# A minibinder against the gp18 plug protein of cyanophage Pam3

The surface covered by the binder had three parts: an exposed strand edge, a neighbouring patch of sheet, and a group of aromatic and aliphatic side chains. They belong to the cyanophage Pam3 baseplate plug gp18 domain-containing protein, and a 67-residue minibinder met them with a strand, a loop and a helix, respectively.

Target: MANTTERTVVRTFDFELSGYPDETFRVVLDSVTYELRFMWNERDDSWFMSLGDVGAQRPTITSKLTCYSDILAPYRYLDNVPDGNLYLWPLGDIRTRAGRFNIGPLKGIQMTYSSLIEDVEEIE

Starting binder: QKELEDEDAPFARAREFEMFFDKDRGIFIVRVGGSTFEEPAPSDARESPLAFREAIEEALELEREEQ

Co-folded model of the target and the binder:
């Protein structure tokens, strides 16, 4: 039987997407620094996000941003993908979709990275 | 900010809080800085994005008020 206590640590990021079609930020996920690149696709009317190592020639993943879905879940099988969950959360109208000018805590959609911290079995 | 500074692309500033799902009581227990609060949650709340969002929204409000 385990005395482990599981808890989720949630990181909230304060970046705001300006609406320029290509912006990059560095973030720290699980003590590892990644680059997130946000590319606006005018034809699809949506953001695509690439996640990769700092300075890498190619990103590890590129995914369409959607609210309420773990953006990283489909890519867990890859070696260099953070283990936690990356989400976009509307901060008001729950039916808000990710748009060109509403990504950011001051603009109505908050990005979070959450990871389960398992206390190692029992503190002996 | 808990990561390195002084590099090329700007670092996104981040804050952290802890969230614990107490399924026996049907609540999220959330710790933000030195404050703790509880938010109602159904037994399957970890799989319910709406309930999780409500806890996150409250945590963000507390952080803004503590600035």
């Amino acid at each position: 039987m385990a005395n482990t206590t599981e808890r989720t640590v949630v990181r909230t990021f304060d970046f705001e997407l300006s609406g320029y079609p290509d912006e990059t930020f560095r973030v720290v996920l699980d003590s590892v620094t990644y680059e997130l690149r946000f590319m606006w696709n005018e034809r699809d009317d949506s953001w695509f996000m690439s996640l990769g190592d700092v300075g890498a020639q190619r990103p590890t993943i590129t995914s369409k941003l959607t609210c309420y879905s773990d953006i990283l879940a489909p890519y867990r099988y890859l070696d260099n993908v953070p283990d936690g969950n990356l989400y976009l959360w509307p901060l008001g109208d729950i039916r808000t979709r990710a748009g060109r000018f509403n990504i950011g805590p001051l603009k109505g959609i908050q990005m979070t990275y959450s990871s389960l911290i398992e206390d190692v079995e029992e503190i002996e | 900010q808990k990561e390195l500074e002084d590099e090329d692309a700007p670092f996104a500033r981040a804050r952290e809080f802890e969230m614990f799902f107490d399924k026996d009581r049907g609540i999220f227990i959330v710790r933000v800085g030195g404050s703790t609060f509880e938010e109602p949650a159904p037994s399957d709340a970890r799989e319910s994005p709406l309930a999780f969002r409500e806890a996150i929204e409250e945590a963000l409000e507390l952080e803004r008020e503590e600035q």

All structures and binding effects described here were computed, and none was measured. Each mutant was made by editing the binder that was the best design so far, and was compared with it.

## Along the strand and loop

The first mutant carried Arg15His and Leu60Val. Arg15 had hydrogen-bonded to target Thr12 through its backbone, while Leu60, in the helix, had rested on target Thr12 and Gln110. It was predicted to bind better, and both edits stayed. His15 preserved the backbone bonds. Val60 touched only Gln110, perhaps making room for binder Glu63, which now bonded to Thr12.

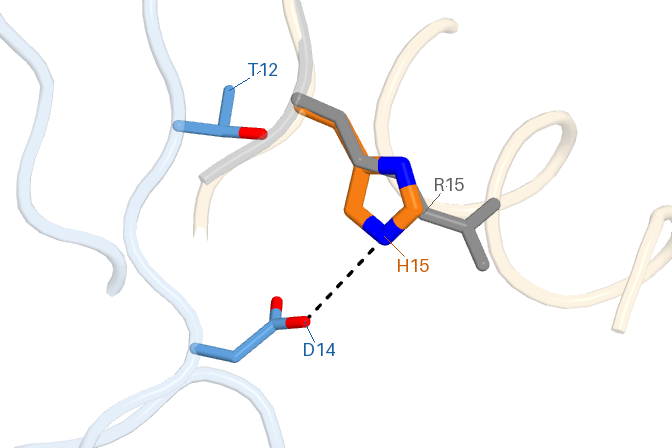
Arg15His beside target Thr12 and Asp14, with the old side chain gray, the new one orange and target residues blue. In every panel, a dashed line is a polar contact in that particular model; the description keeps to bonds found in a majority of the models.

Next came Ala12Ser, where the loop lay against target Phe15 and bonded to the Arg26 backbone, and Phe20Met, beside target Arg7. This mutant ranked far lower. Ser12 added hydrogen bonds to the target backbone and Met20 still met Arg7, but binder Phe11 and Phe17 lost some packing. The hydroxyl may have disturbed a snug fit.

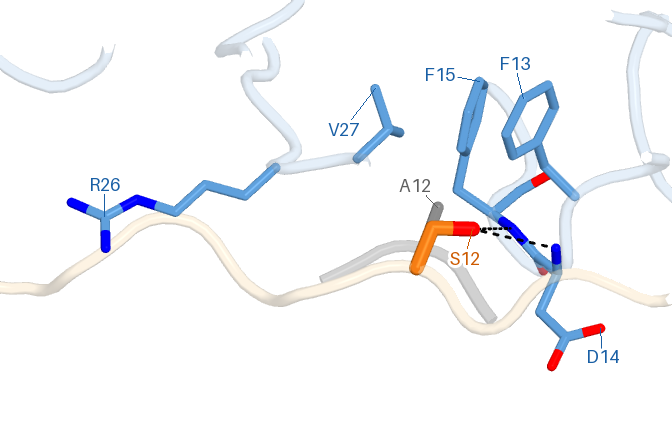
Ala12Ser among target Asp14, Phe15 and Arg26.

## The loop aromatic and the helix face

Phe11Leu replaced a ring lying across target Arg26, Val28 and Thr33. With it came Arg53Met, where the helix touched target Tyr68, Trp89 and Ile94 and bonded to the Pro90 and Leu91 backbone. Predicted binding was worse. Leu11 reached only Arg26 and Val27, and Met53 kept the packing but could not donate hydrogen bonds. Either loss could have mattered.

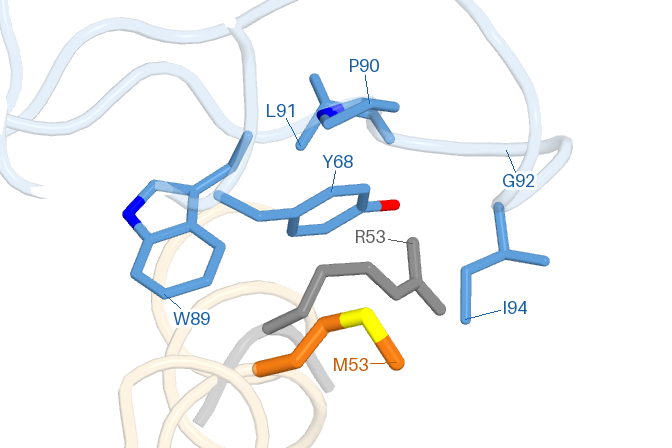
Arg53Met near target Tyr68, Trp89, Pro90 and Ile94.

Phe11Tyr changed that same ring, alongside Phe17Ala, which removed a strand side chain resting on target Val10 and Thr12. The mutant ranked far lower, and its position on the target could not be modelled reliably. Losing the hydrophobic cover over the paired strands was one plausible cause.

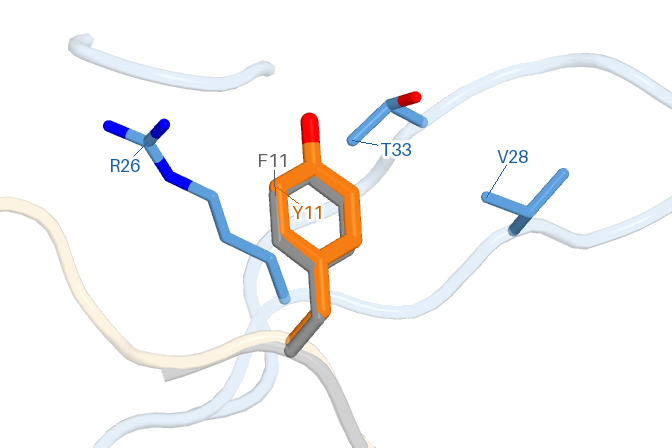
Phe11Tyr with target Arg26, Val28 and Thr33.

Phe11Tyr then appeared with Phe52Met and Ile56Val. Both helix residues had touched target Trp89, and Ile56 also Thr112. This combination was predicted to bind better and became the best design so far. Met52 and Val56 held those contacts, while Tyr11 lay on Arg26 and Thr33. The contacts did not explain the gain, but tolerance of tyrosine pointed to Phe17Ala as the previous mutant's problem.

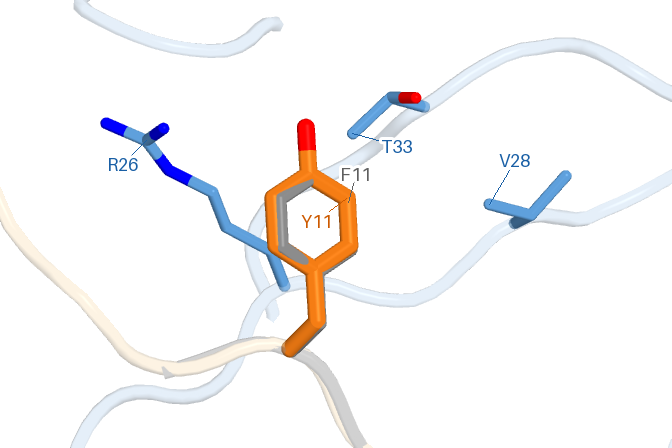
Phe11Tyr against target Arg26, Val28 and Thr33.

## Between strand and helix

Another mutant combined Ala14Tyr, Phe20Tyr and Val56Gln. Ala14 had sat against target Arg11 and Phe13, Phe20 had grazed target Glu6, and Val56 had touched target Trp89 and Thr112. It ranked far lower. Tyr14 gained a hydrogen bond to Arg11, Gln56 bonded to Trp89 and Gln110, and Tyr20 remained peripheral. Crowding at 14, or burying a polar group at 56, may have outweighed those bonds.

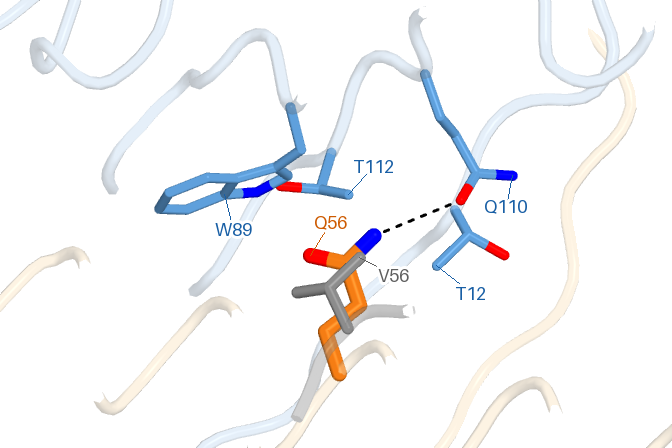
Val56Gln near target Trp89, Gln110 and Thr112.

Ala14Leu, at the same site by target Arg11 and Phe13, was paired with Arg53Gln. Arg53 by then bonded to the target backbone from Pro90 to Gly92. Predicted binding was much worse. Leu14 reached target Val27 as well, and Gln53 retained only the Pro90 bond. Extra bulk at 14 was again a suspect, as was the shorter reach at 53.

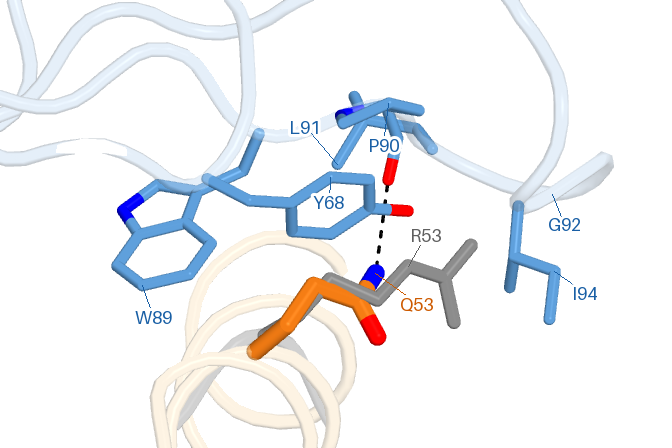
Arg53Gln beside target Tyr68, Trp89 and Pro90 to Gly92.

Arg53Gln was also tried with Ala55Val, at a helix position without steady target contact. This mutant ranked higher, and both edits were carried forward. Gln53 lay against target Tyr68, Trp89 and Ile94 and bonded to Pro90, while binder Glu57 picked up the Gly92 backbone. Val55 stayed clear of the target. Glutamine was evidently acceptable, which shifted suspicion for the preceding loss toward Leu14.

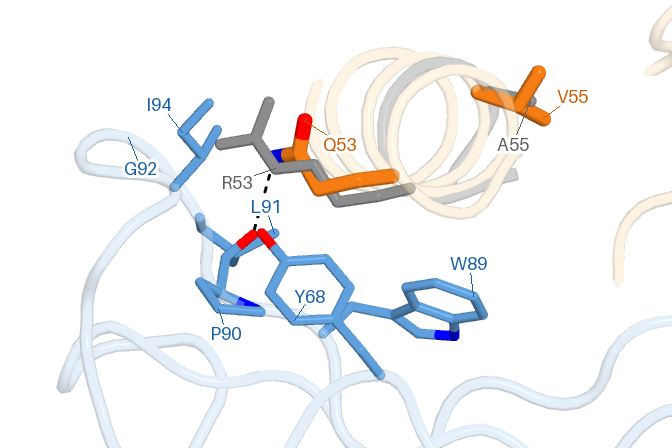
Arg53Gln and Ala55Val with target Tyr68, Trp89, Pro90 and Ile94.

Gln53Thr shortened that side chain, and Val56Ile enlarged its neighbour on target Trp89 and Thr112. The pair was predicted to bind worse. Ile56 kept the same partners, but Thr53 only brushed the surface, probably too short to bond to target Pro90.

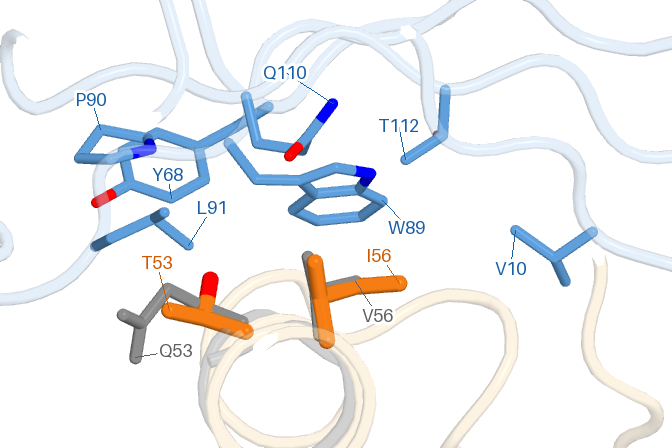
Gln53Thr and Val56Ile near target Tyr68, Trp89, Pro90 and Thr112.

## Where the loop joins the strand

Arg13Lys altered a residue whose backbone bonded to target Asp14, and Phe17Tyr added a hydroxyl to the ring over target Val10 and Thr12. The ranking fell sharply. Both new residues kept the old contacts, so these offered no explanation. Position 17 may have needed a wholly nonpolar ring.

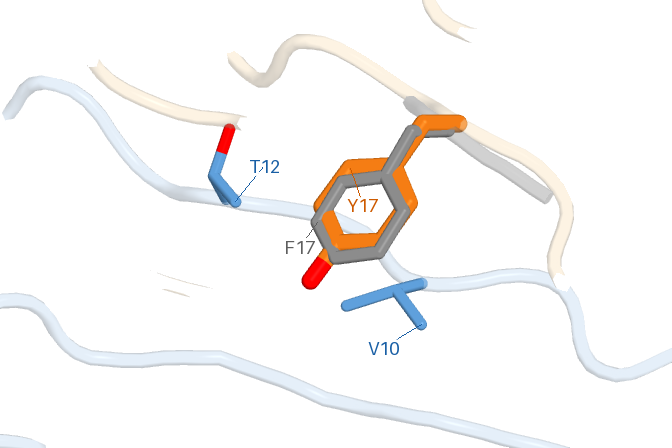
Phe17Tyr over target Val10 and Thr12.

Tyr11Arg replaced the ring on target Arg26 and Thr33, while Arg13Ser changed the residue bonded to target Asp14. This mutant ranked far lower, with no dependable model of the complex. Placing a positive charge beside target Arg26 could have caused repulsion, although the serine may also have contributed.

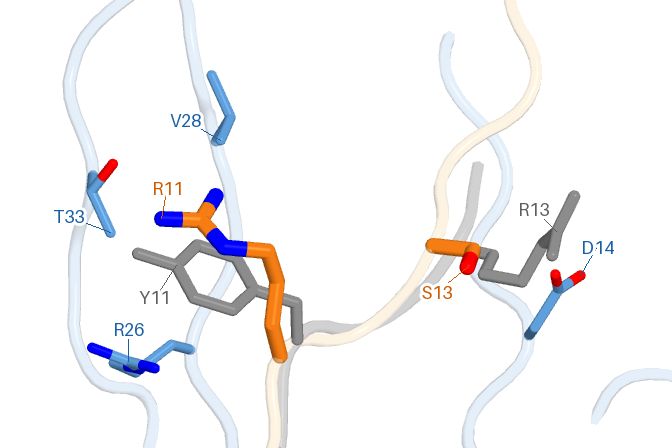
Arg13Ser and Tyr11Arg near target Asp14, Arg26, Val28 and Thr33.

## The ends of the helix

Ser48Gln changed a position with no steady target contact, and Glu63Leu removed a side chain that touched and hydrogen-bonded to target Thr12. Predicted binding improved, making this the best design so far. Gln48 remained off the interface and Leu63 just skimmed Thr12. The contacts left the gain unexplained, though both new residues generally suit helices.

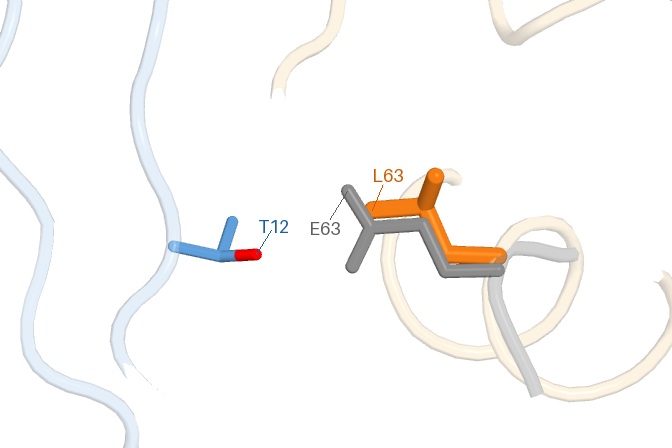
Glu63Leu beside target Thr12.

Asp8Thr and Pro49Thr followed. Asp8 had only grazed target Arg26, and Pro49 had leaned on target Tyr68. The ranking was essentially unchanged, and neither edit was kept. Each threonine reproduced the old contact, suggesting some tolerance at these margins.

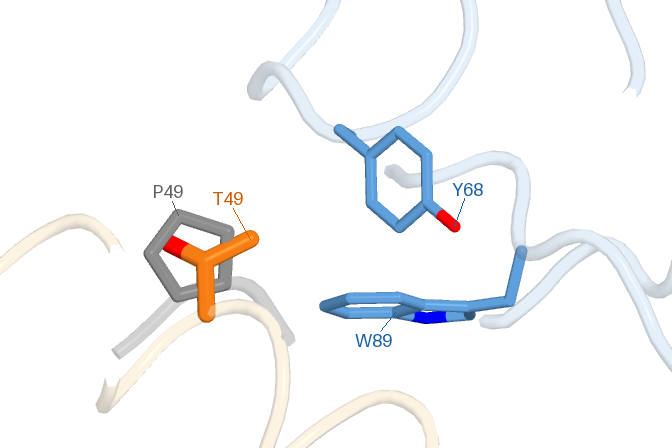
Pro49Thr near target Tyr68 and Trp89.

## Across the loop, strand and helix

Ala12His, Gln53Ala and Arg64Gln came together. Ala12 had touched target Phe15, Gln53 had lain on target Tyr68, Trp89 and Ile94 while bonding to Pro90, and Arg64 had bonded to the target's Pro105 backbone. The mutant was predicted to bind far worse. Ala53 and Gln64 lost their bonds and most of their contact. His12 reached target Phe25 and may have displaced binder Pro10, which left that ring.

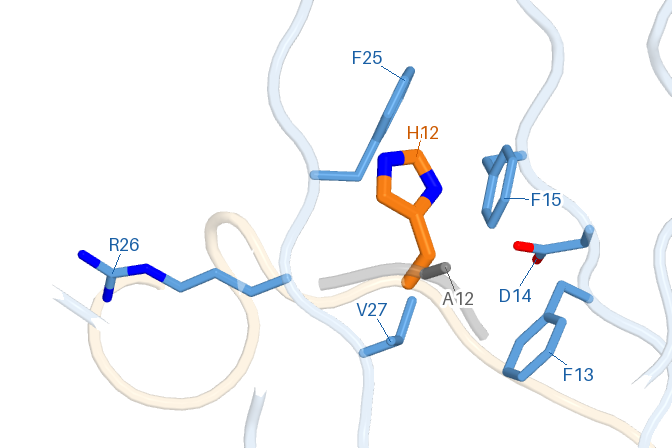
Ala12His among target Phe15, Phe25 and Arg26.

Met19Ile changed a strand residue on target Thr8, Gln53Arg restored the original residue by target Pro90, and Glu57Thr shortened a side chain that met target Leu91 and Gly92. This mutant ranked about level and was set aside. Ile19 kept its backbone bond but leaned on target Val10. Arg53 bonded from Pro90 to Gly92, possibly offsetting the Gly92 bond that Thr57 lost.

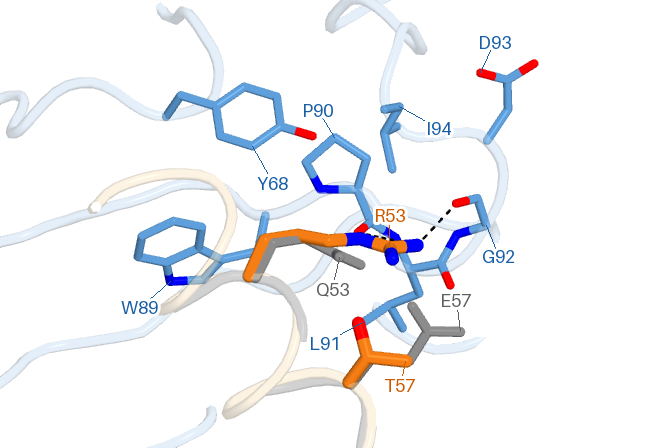
Gln53Arg and Glu57Thr along target Trp89 to Ile94.

Arg13Phe and His15Gly replaced residues whose backbones bonded to target Asp14 and Thr12, respectively. The result ranked lower. Gly15 kept its bonds, but Phe13 abandoned Asp14 for target Arg11, Thr12, Phe13 and Leu29, and binder Pro10 lost its backbone bond to target Arg26. The loop appeared to have shifted, and glycine may have loosened the strand.

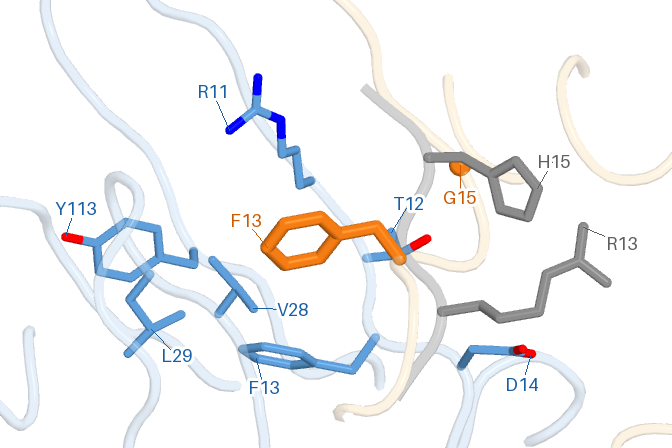
Arg13Phe and His15Gly near target Arg11 to Asp14 and Leu29.

Gln53Glu put a charge on the residue bonded to target Pro90, and Glu57Asp shortened the one at target Leu91 and Gly92. Binding was predicted to be worse. Asp57 kept its contacts, whereas Glu53 lost both Pro90 and target Ile94. A likely reason was that a carboxylate cannot donate a hydrogen bond to a backbone carbonyl.

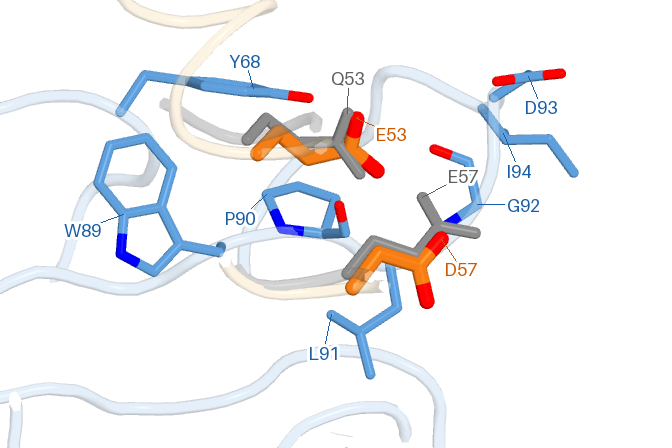
Gln53Glu and Glu57Asp beside target Trp89, Pro90, Leu91 and Gly92.

## What the target wants

The overall best design carried Phe11Tyr, Arg15His, Ser48Gln, Phe52Met, Arg53Gln, Ala55Val, Ile56Val, Leu60Val and Glu63Leu. It ranked far above the start, with a confidently modelled interface.

Final binder: QKELEDEDAPYARAHEFEMFFDKDRGIFIVRVGGSTFEEPAPSDAREQPLAMQEVVEEAVELLREEQ

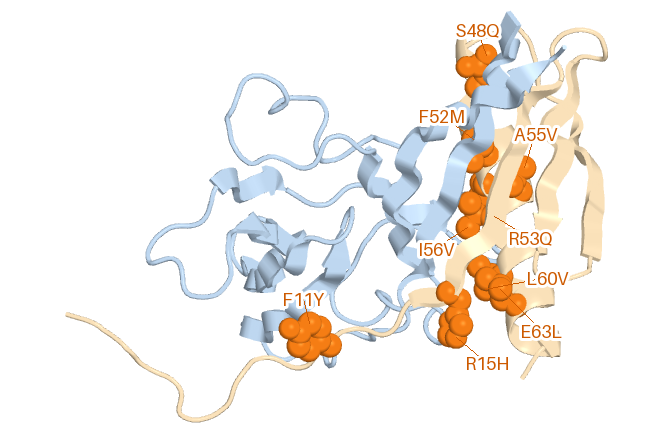
The final complex, with the target pale blue, the binder pale orange and side chains that differ from the start as orange spheres.

Because edits always came in groups, preferences at single positions remain inferences. The predictions favored backbone pairing of binder residues 13, 15, 17 and 19 with target Asp14, Thr12, Val10 and Thr8, and of binder residues 10 and 12 with target Arg26. Along this stretch they favored an aromatic ring at 11, small alanines at 12 and 14, arginine at 13 and phenylalanine at 17. Binder Glu16 and Glu18, never varied, formed salt bridges with target Arg11 and Arg7.

On the helix, the predictions favored nonpolar side chains at 52 and 56 against target Trp89, and valine at 60 against target Gln110. Position 53 did best with a long hydrogen-bond donor, glutamine or arginine, lying across target Tyr68 and Trp89 to reach the Pro90 backbone.

The predictions argued against enlarging binder positions 12 or 14, giving up the ring at 11, altering Phe17, or placing short or acidic residues at 53. Extra hydrogen bonds alone did not ensure better predicted binding.